# Editing a minibinder against a lipoate–protein ligase

The surface this binder covers on lipoate–protein ligase from Candidatus Thorarchaeota is a set of strands bearing lysines and hydrophobic side chains, bordered by a short loop and a helix with acidic residues. The binder is a helical miniprotein of 77 residues. Nothing here is measured: all structures and outcomes are computational predictions.

Target sequence: MELLKVRFMRESSYKIPDGKLVKVKLQVSVGQIENIKILGDFFLHPEEAIQNIEEALIGAPEDENIIETRISNTLAEMEASFIGATARDIAKTIMIAWEANDL

Starting binder: MPLPLRRHLANARRTVRRGGDGDLILYGFQDRVRKYKERGISKEAFYEVYEIVKELLSEDDEETKRRMRETIEEVFQ

Folding the sequences together gives this model.
Amino acid sequence: MELLKVRFMRESSYKIPDGKLVKVKLQVSVGQIENIKILGDFFLHPEEAIQNIEEALIGAPEDENIIETRISNTLAEMEASFIGATARDIAKTIMIAWEANDL
Amino acid sequence: MPLPLRRHLANARRTVRRGGDGDLILYGFQDRVRKYKERGISKEAFYEVYEIVKELLSEDDEETKRRMRETIEEVFQ
Repeated sequence: MELLKVRFMRESSYKIPDGKLVKVKLQVSVGQIENIKILGDFFLHPEEAIQNIEEALIGAPEDENIIETRISNTLAEMEASFIGATARDIAKTIMIAWEANDL
Repeated sequence: MPLPLRRHLANARRTVRRGGDGDLILYGFQDRVRKYKERGISKEAFYEVYEIVKELLSEDDEETKRRMRETIEEVFQ
């Protein structure tokens, strides 16, 4: 439904050492992830697992380890894997976006 | 089309579908031109990929298109 436009108040990009570029668009409310979009030049198989990861992150607090664990658990549940990035890399990119000023 | 180029196209299509921007597509293309020229992928093959990616990009992505062509020329000098 497109009645209300999703507003991503924060963004980040992170070039993974020996890896790919990750970009995160993030909306935070009351210390929790309200909305998130994870983009990048990495590969994720199966591709649709990215939506499951984004959904699993809704409500997560500002804690890199909790965020990484939610990503890793979702990867396991979906039998999914990244190429060119890791769950830790994504969590770090989210923390960078969280620490950025609002757009 | 060689596998690395097919994978770039898949990533580019996904990026556009998910509302990403030209910076991600440009980065992935540049990485592949630099890496896979050494593995014998031709200048012509990269231009073929460029033509497909150009159709995925919007009229507002002219800088991305220009830099993609520029990268091919710089690497194949």

Initially, the binder's first helix reaches the target backbone at I38, D41 and F42, along with the target's helical E47 and E54. Its second helix lies across target L21 and L39, among the lysines K15, K20 and K23. Each variant is built on the current lead, beginning with the starting binder.

## 1. L24I

Binder L24, in the second helix, rests against target L21, K23, L39 and G40. The predicted verdict on L24I is a gain, and this variant becomes the current lead.

Isoleucine keeps those contacts except L21, while binder N11 loses its hydrogen bond to the target's D41 backbone. Branching closer to the backbone may fit this spot better, though the contacts alone don't explain the gain.

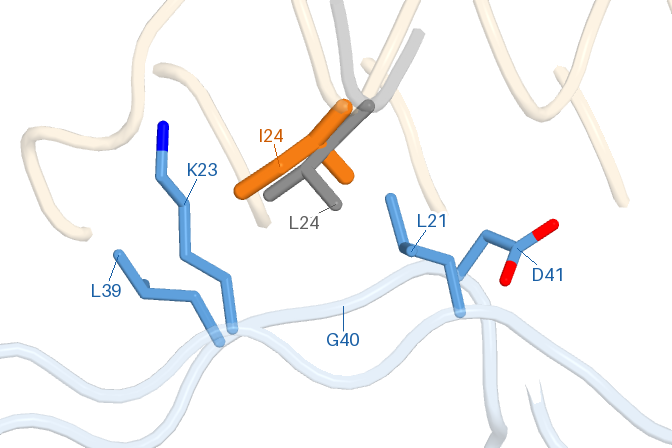
L24I, with the old side chain gray, the new one orange, and target L21, K23, L39, G40 and D41 blue. These views use one predicted model apiece and draw its polar contacts as dashes; the discussion ignores those that don't recur across predictions.

## 2. I24F

The binder's new I24 sits against target K23, L39 and G40. What I24F does to predicted binding is weaken it sharply.

No reliable bound arrangement emerges. An aromatic ring is probably too bulky this close to the target's strands. I24 stays.

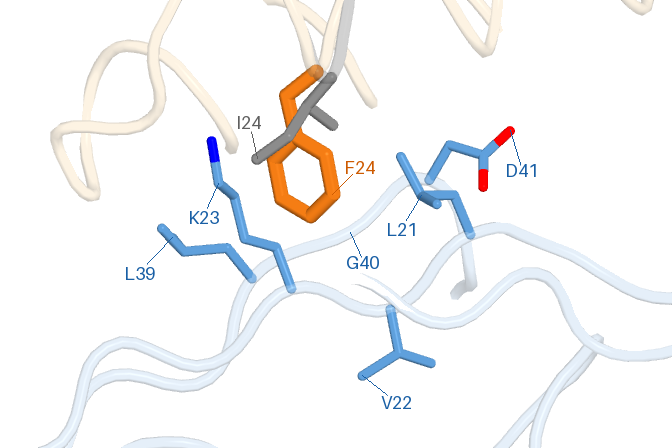
I24F superimposed on the earlier pose, beside target L21, K23, L39 and G40.

## 3. R14H and R32K

Binder R14, in the first helix, forms a salt bridge with target E47. Binder R32, in the second, pairs with target D41 near K20. Where R14H and R32K are made, modelled affinity slips, so neither is kept.

H14 still touches E47, with a hydrogen bond replacing the salt bridge. K32 loses D41 but remains near the positive K20. Either lost charge pair could account for the decline.

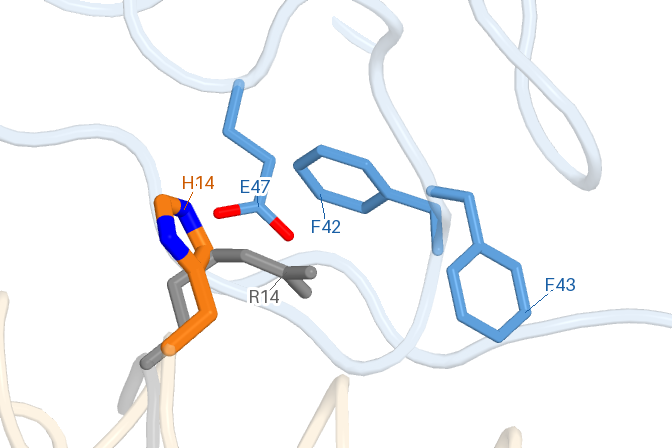
R14H beside target F42, F43 and E47.

## 4. R18I and G19R

Binder R18, in the first helix, touches target L39 and I50, pairs with E54, and hydrogen bonds to the I38 backbone; its own backbone bonds to target K37. Binder G19, in the following loop, grazes target K25. For R18I with G19R, the computed verdict is a large loss.

The binder cannot be placed with confidence. Isoleucine lacks arginine's reach and charge, and the loop may need glycine's flexibility, but the effects are not separated.

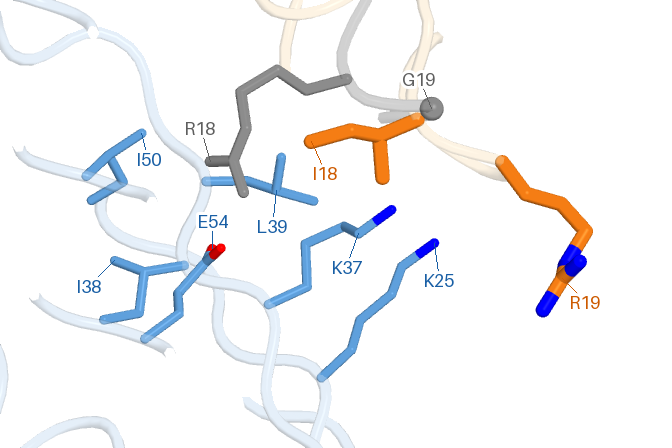
R18I and G19R overlaid on the earlier pose, with target K25, K37, I38, L39, I50 and E54.

## 5. G28R and D31E

In the binder's second helix, G28 only brushes target D41, and D31 only brushes target K20. What G28R and D31E are expected to do to binding is weaken it greatly.

There is no dependable complex to inspect. Arginine might crowd a spot where glycine lets the helix approach closely, although the longer glutamate could also contribute.

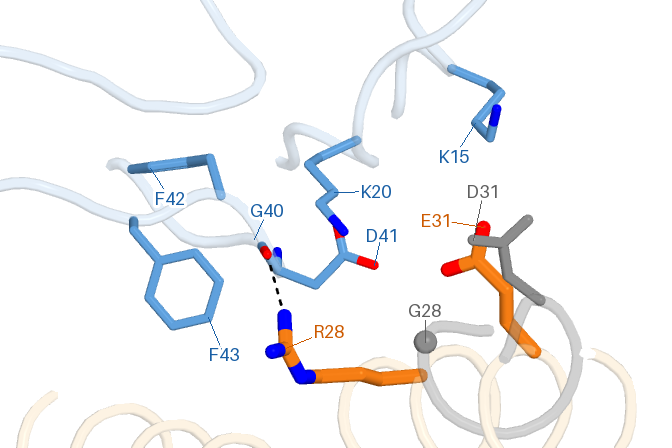
G28R and D31E near target K15, K20, G40 and D41.

## 6. P2D and I24L

Binder P2, near the N terminus, has no lasting target contact, while I24 touches target K23, L39 and G40. With P2D and I24L in place, predicted affinity drops, and the current lead stands.

D2 makes no steady contact either. L24 trades target K23 for L21, and binder N11 regains its bond to the D41 backbone. Since variant 1 isolates the opposite swap, leucine is the likelier cause.

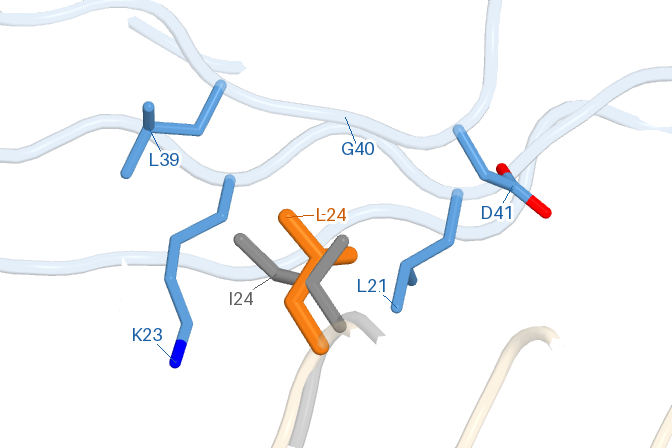
I24L among target L21, K23, L39, G40 and D41.

## 7. L9I, R18E, I24D and R32T

Binder L9, in the first helix, has no consistent target partner. R18 pairs with target E54, I24 covers target L39 and G40, and R32 pairs with target D41. Taken together, these edits come out as a heavy predicted loss.

The binding geometry becomes uncertain. Plausible costs include an acid facing E54, a charge on a hydrophobic patch, and a threonine too short to reach D41.

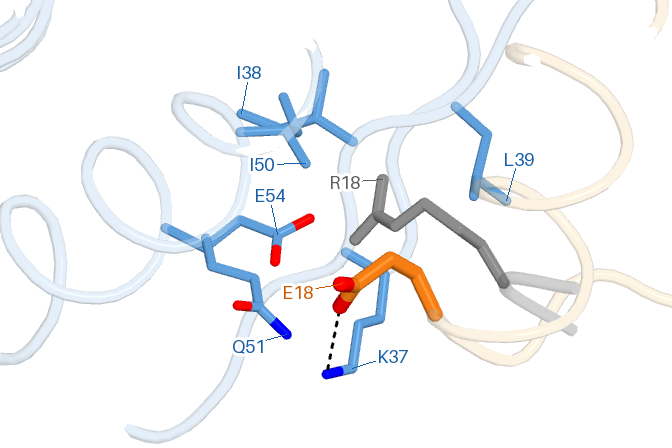
R18E with target K37, I38, L39, I50, Q51 and E54.

## 8. R18E

Here the only edit is at binder R18, which stretches over target L39 and I50 to E54. The modelled effect of R18E is to weaken binding severely.

This edit alone is enough to leave no convincing complex. Glutamate likely repels E54, and its side chain cannot donate arginine's hydrogen bond to the target's I38 backbone.

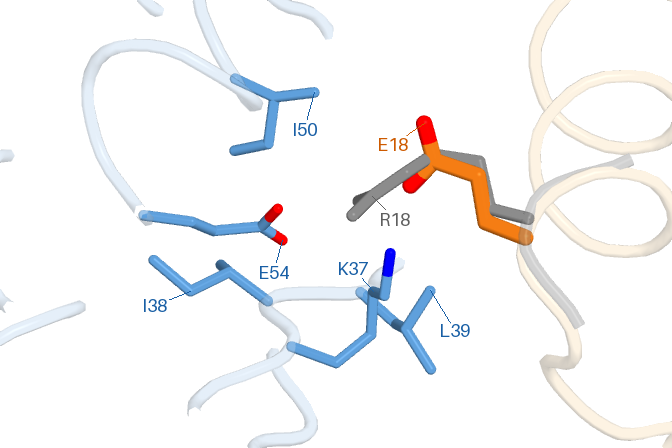
R18E beside target K37, I38, L39, I50 and E54.

## 9. R14K and D21Q

Binder R14 pairs with target E47, and D21, in the loop between the first two helices, pairs with target K23. Where R14K and D21Q are made, expected affinity falls steeply.

The prediction settles on no clear placement. Lysine keeps the charge but lacks arginine's broad hydrogen-bonding group, while glutamine removes the charge facing K23. Either could matter.

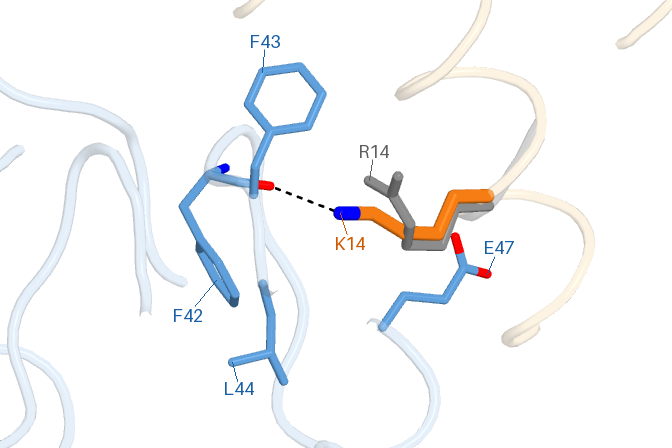
R14K near target F42, F43, L44 and E47.

## 10. R18Y and I24T

Binder R18 and I24 both touch target L39, with R18 also reaching E54 and I24 meeting K23 and G40. The predicted verdict on R18Y with I24T is a major loss.

New contacts cannot be read reliably. Tyrosine cannot replace the salt bridge, and threonine keeps isoleucine's branching with less hydrophobic surface, so both may contribute.

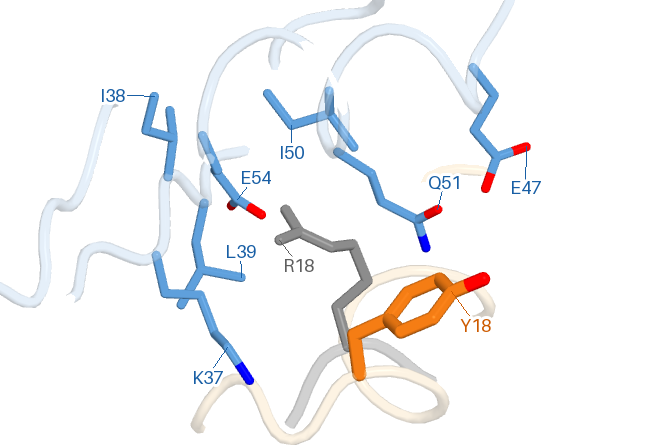
R18Y placed on the earlier pose, with target I38, L39, E47, I50 and E54.

## 11. R14K, D21Y, D23I and Y27D

Binder R14 and D21 pair with target E47 and K23, respectively. In the binder's second helix, D23 skims target K23, and Y27 leans on target K15 and L21. What these edits do to computed binding is weaken it drastically.

No trustworthy pose results. Removing both acids near K23 is a plausible cause, but the individual edits cannot be judged from this combination.

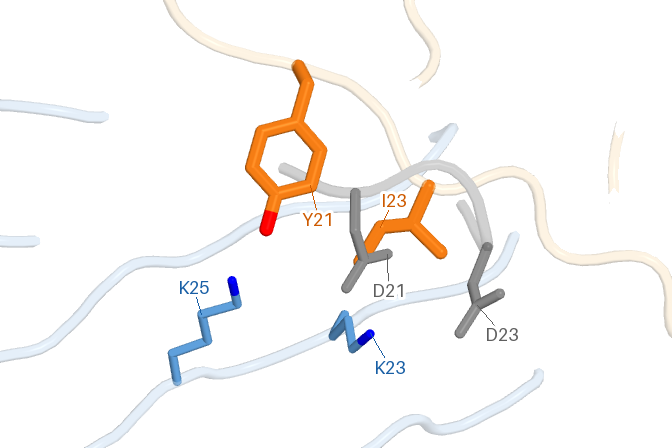
D21Y and D23I superimposed on the earlier pose, near target K23 and K25.

## 12. N11W, R18S, G20V and D21Y

Binder N11, in the first helix, hydrogen bonds to the target's G40 backbone and touches D41 and F43. Binder R18 and D21 pair with target E54 and K23, while the loop's G20 grazes target L39. With all four replaced, predicted affinity plunges.

The binder's position is unresolved. Losing several polar partners while adding bulk to helix and loop probably asks too much of this interface.

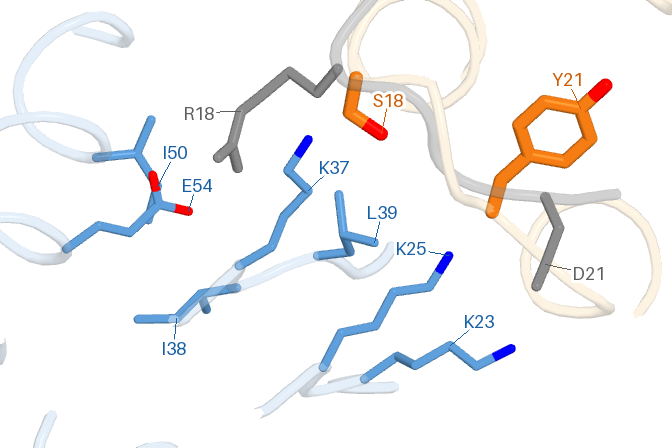
R18S and D21Y overlaid on the earlier pose, with target K23, K25, L39, I50 and E54.

## 13. D21N

Binder D21 forms the loop's salt bridge to target K23, and D21N swaps its acid for an amide of similar size. The computed verdict is a large loss.

No credible docked structure remains. Because the shape hardly changes, the negative charge is probably what counts, which could also help explain variants 9, 11 and 12.

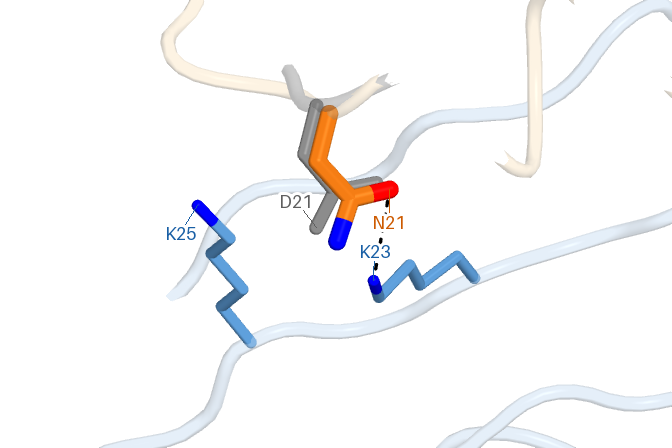
D21N beside target K23 and K25.

## 14. D23E and Y27D

Binder D23 hardly reaches target K23, while Y27 lies against target K15 and L21. What D23E and Y27D do to predicted binding is strengthen it. Both join L24I in the current lead.

E23 touches L21 and K23 and forms a salt bridge with K23. D27 keeps the tyrosine's neighbours and adds a salt bridge to K15. Elsewhere, binder D21 settles against K23, and binder N11 and R14 gain hydrogen bonds to the target backbone at D41 and F42, respectively.

Matching acids to lysines likely helps, with glutamate supplying extra reach, although neither edit is tested alone.

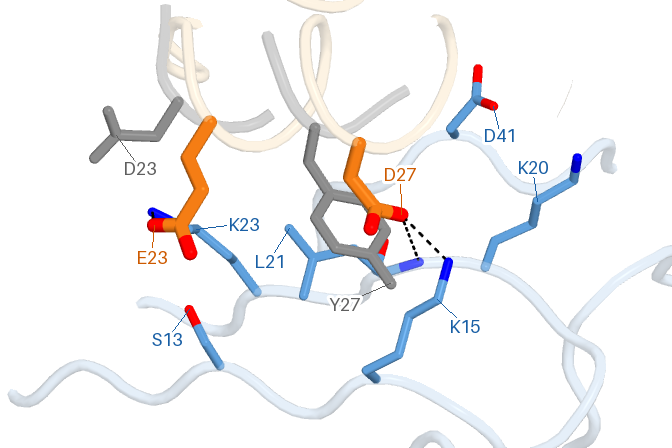
Y27D and D23E with target S13, K15, K20, L21 and K23.

## 15. I24A, D27Y, R32T and L57D

Binder I24 now touches target K23, L39, G40 and D41. Binder D27 and R32 pair with target K15 and D41, while L57, in a loop, has no regular target contact. Where these edits are made, modelled affinity drops sharply.

The complex is too uncertain to interpret. Alanine probably leaves a packing gap, and neither tyrosine nor threonine can maintain a salt bridge. The current lead is unchanged.

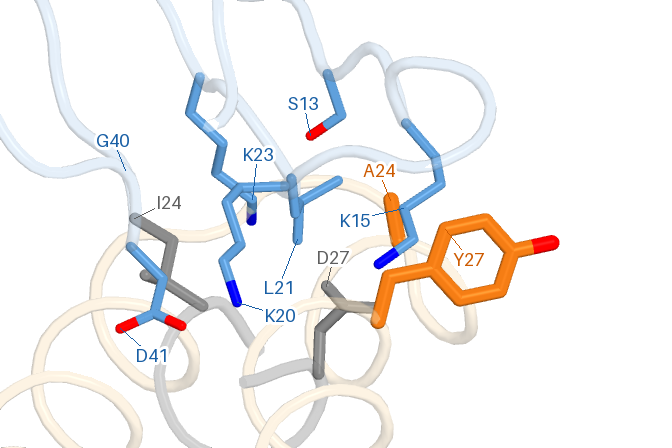
I24A and D27Y placed on the earlier pose, near target K15, L21, K23, G40 and D41.

## 16. R14A and I24M

Binder R14 engages target E47 and the F42 backbone, and I24 nestles against the target around L39 and G40. The predicted verdict on R14A with I24M is a severe loss.

No well-defined binding mode appears. Alanine removes arginine's polar contacts, and flexible methionine may fit less neatly than isoleucine; their shares are unknown.

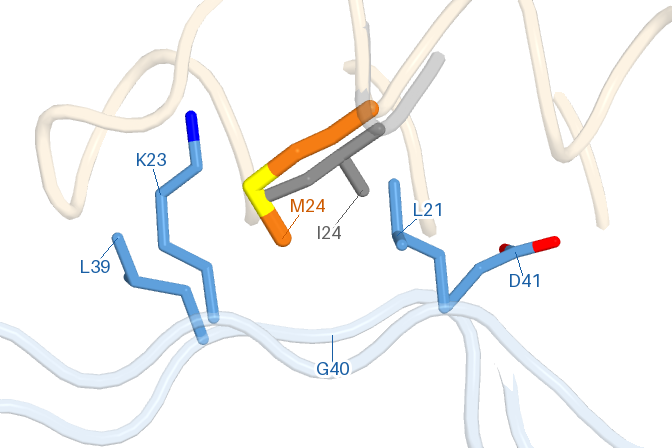
I24M among target L21, K23, L39, G40 and D41.

## 17. P4V, R7E, H8Y and T64V

In the binder's first helix, R7 rests on target F43 and H8 brushes target D41. Neither P4, in that helix, nor T64, in the fourth, keeps contact with the target. The expected effect of these edits is to strengthen binding, and all four enter the current lead.

E7 and Y8 touch what their predecessors did, and neither valine finds a steady partner. Binder E23 gains a hydrogen bond to target S13 but loses its packing against K23. Binder R17 loses its salt bridge to target E47, and binder D31 approaches the similarly charged target D41.

These mixed changes don't explain the gain. An effect on the binder's own fold is possible, but no single edit can be credited.

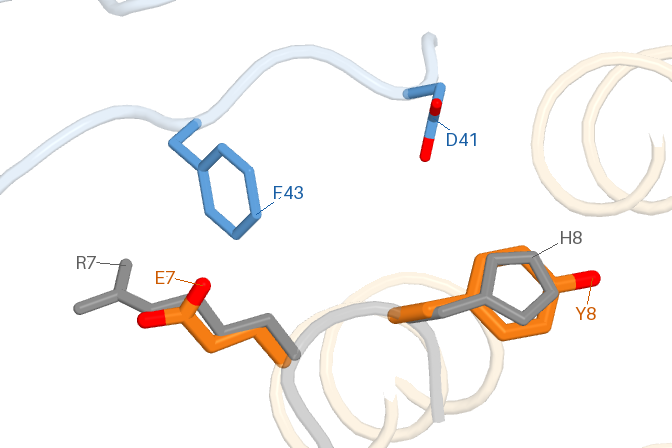
R7E and H8Y beside target D41 and F43.

## 18. N11L, G20S, D21L and D27T

Binder N11 hydrogen bonds to the target backbone at D41 and F42 and touches F43, while G20 skims target L39. Binder D21 and D27 pair with target K23 and K15. With these edits, computed affinity falls far below the current lead's, so none is kept.

The binder has no convincing placement. Losing D21's charge may be sufficient, given variant 13, and the edits also remove N11's amide and D27's acid.

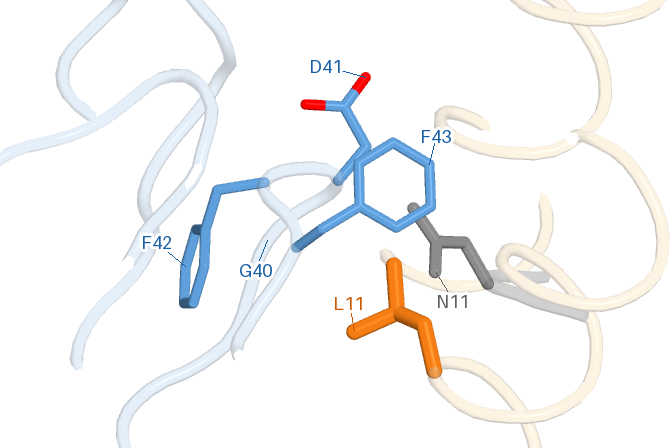
N11L near target G40, D41, F42 and F43.

## The final design and what this target wants

The best design overall is variant 17, carrying P4V, R7E, H8Y, D23E, L24I, Y27D and T64V. It is predicted to bind far better than the starting binder, with a confidently modelled interface.

Final binder: MPLVLREYLANARRTVRRGGDGEIILDGFQDRVRKYKERGISKEAFYEVYEIVKELLSEDDEEVKRRMRETIEEVFQ

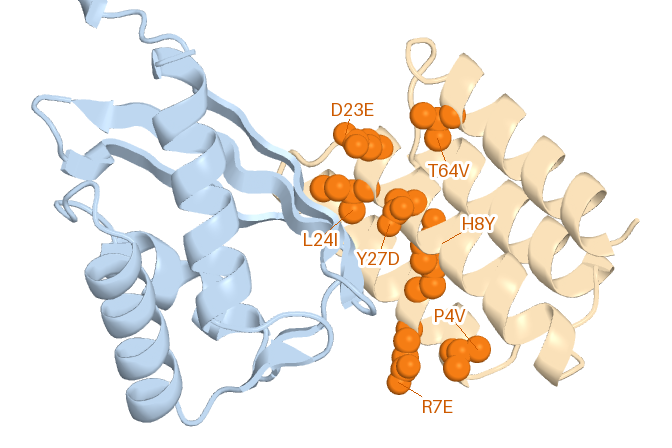
The final complex, with the target pale blue, the binder pale orange, and side chains that differ from the start as orange spheres.

The predictions favor a compact hydrophobic contact surrounded by matched charges. Single edits give the clearest evidence at three binder positions: arginine at 18, reaching target E54 and the I38 backbone; aspartate at 21, facing target K23; and isoleucine at 24, over target L39 and G40.

With support only from combined edits, they also favor acids at binder positions 23 and 27 for target K23 and K15, asparagine at 11 for the target loop's backbone, and arginines at 14 and 32 near target E47 and D41. Keeping binder glycines 19, 20 and 28 looks prudent, though none is tested alone.

By these predictions, the main things to avoid are reversing the charge at binder position 18, neutralizing position 21, and putting a bulky ring at 24. Even conservative swaps deserve care, since D21N and a return to leucine at 24 both lower the expected affinity.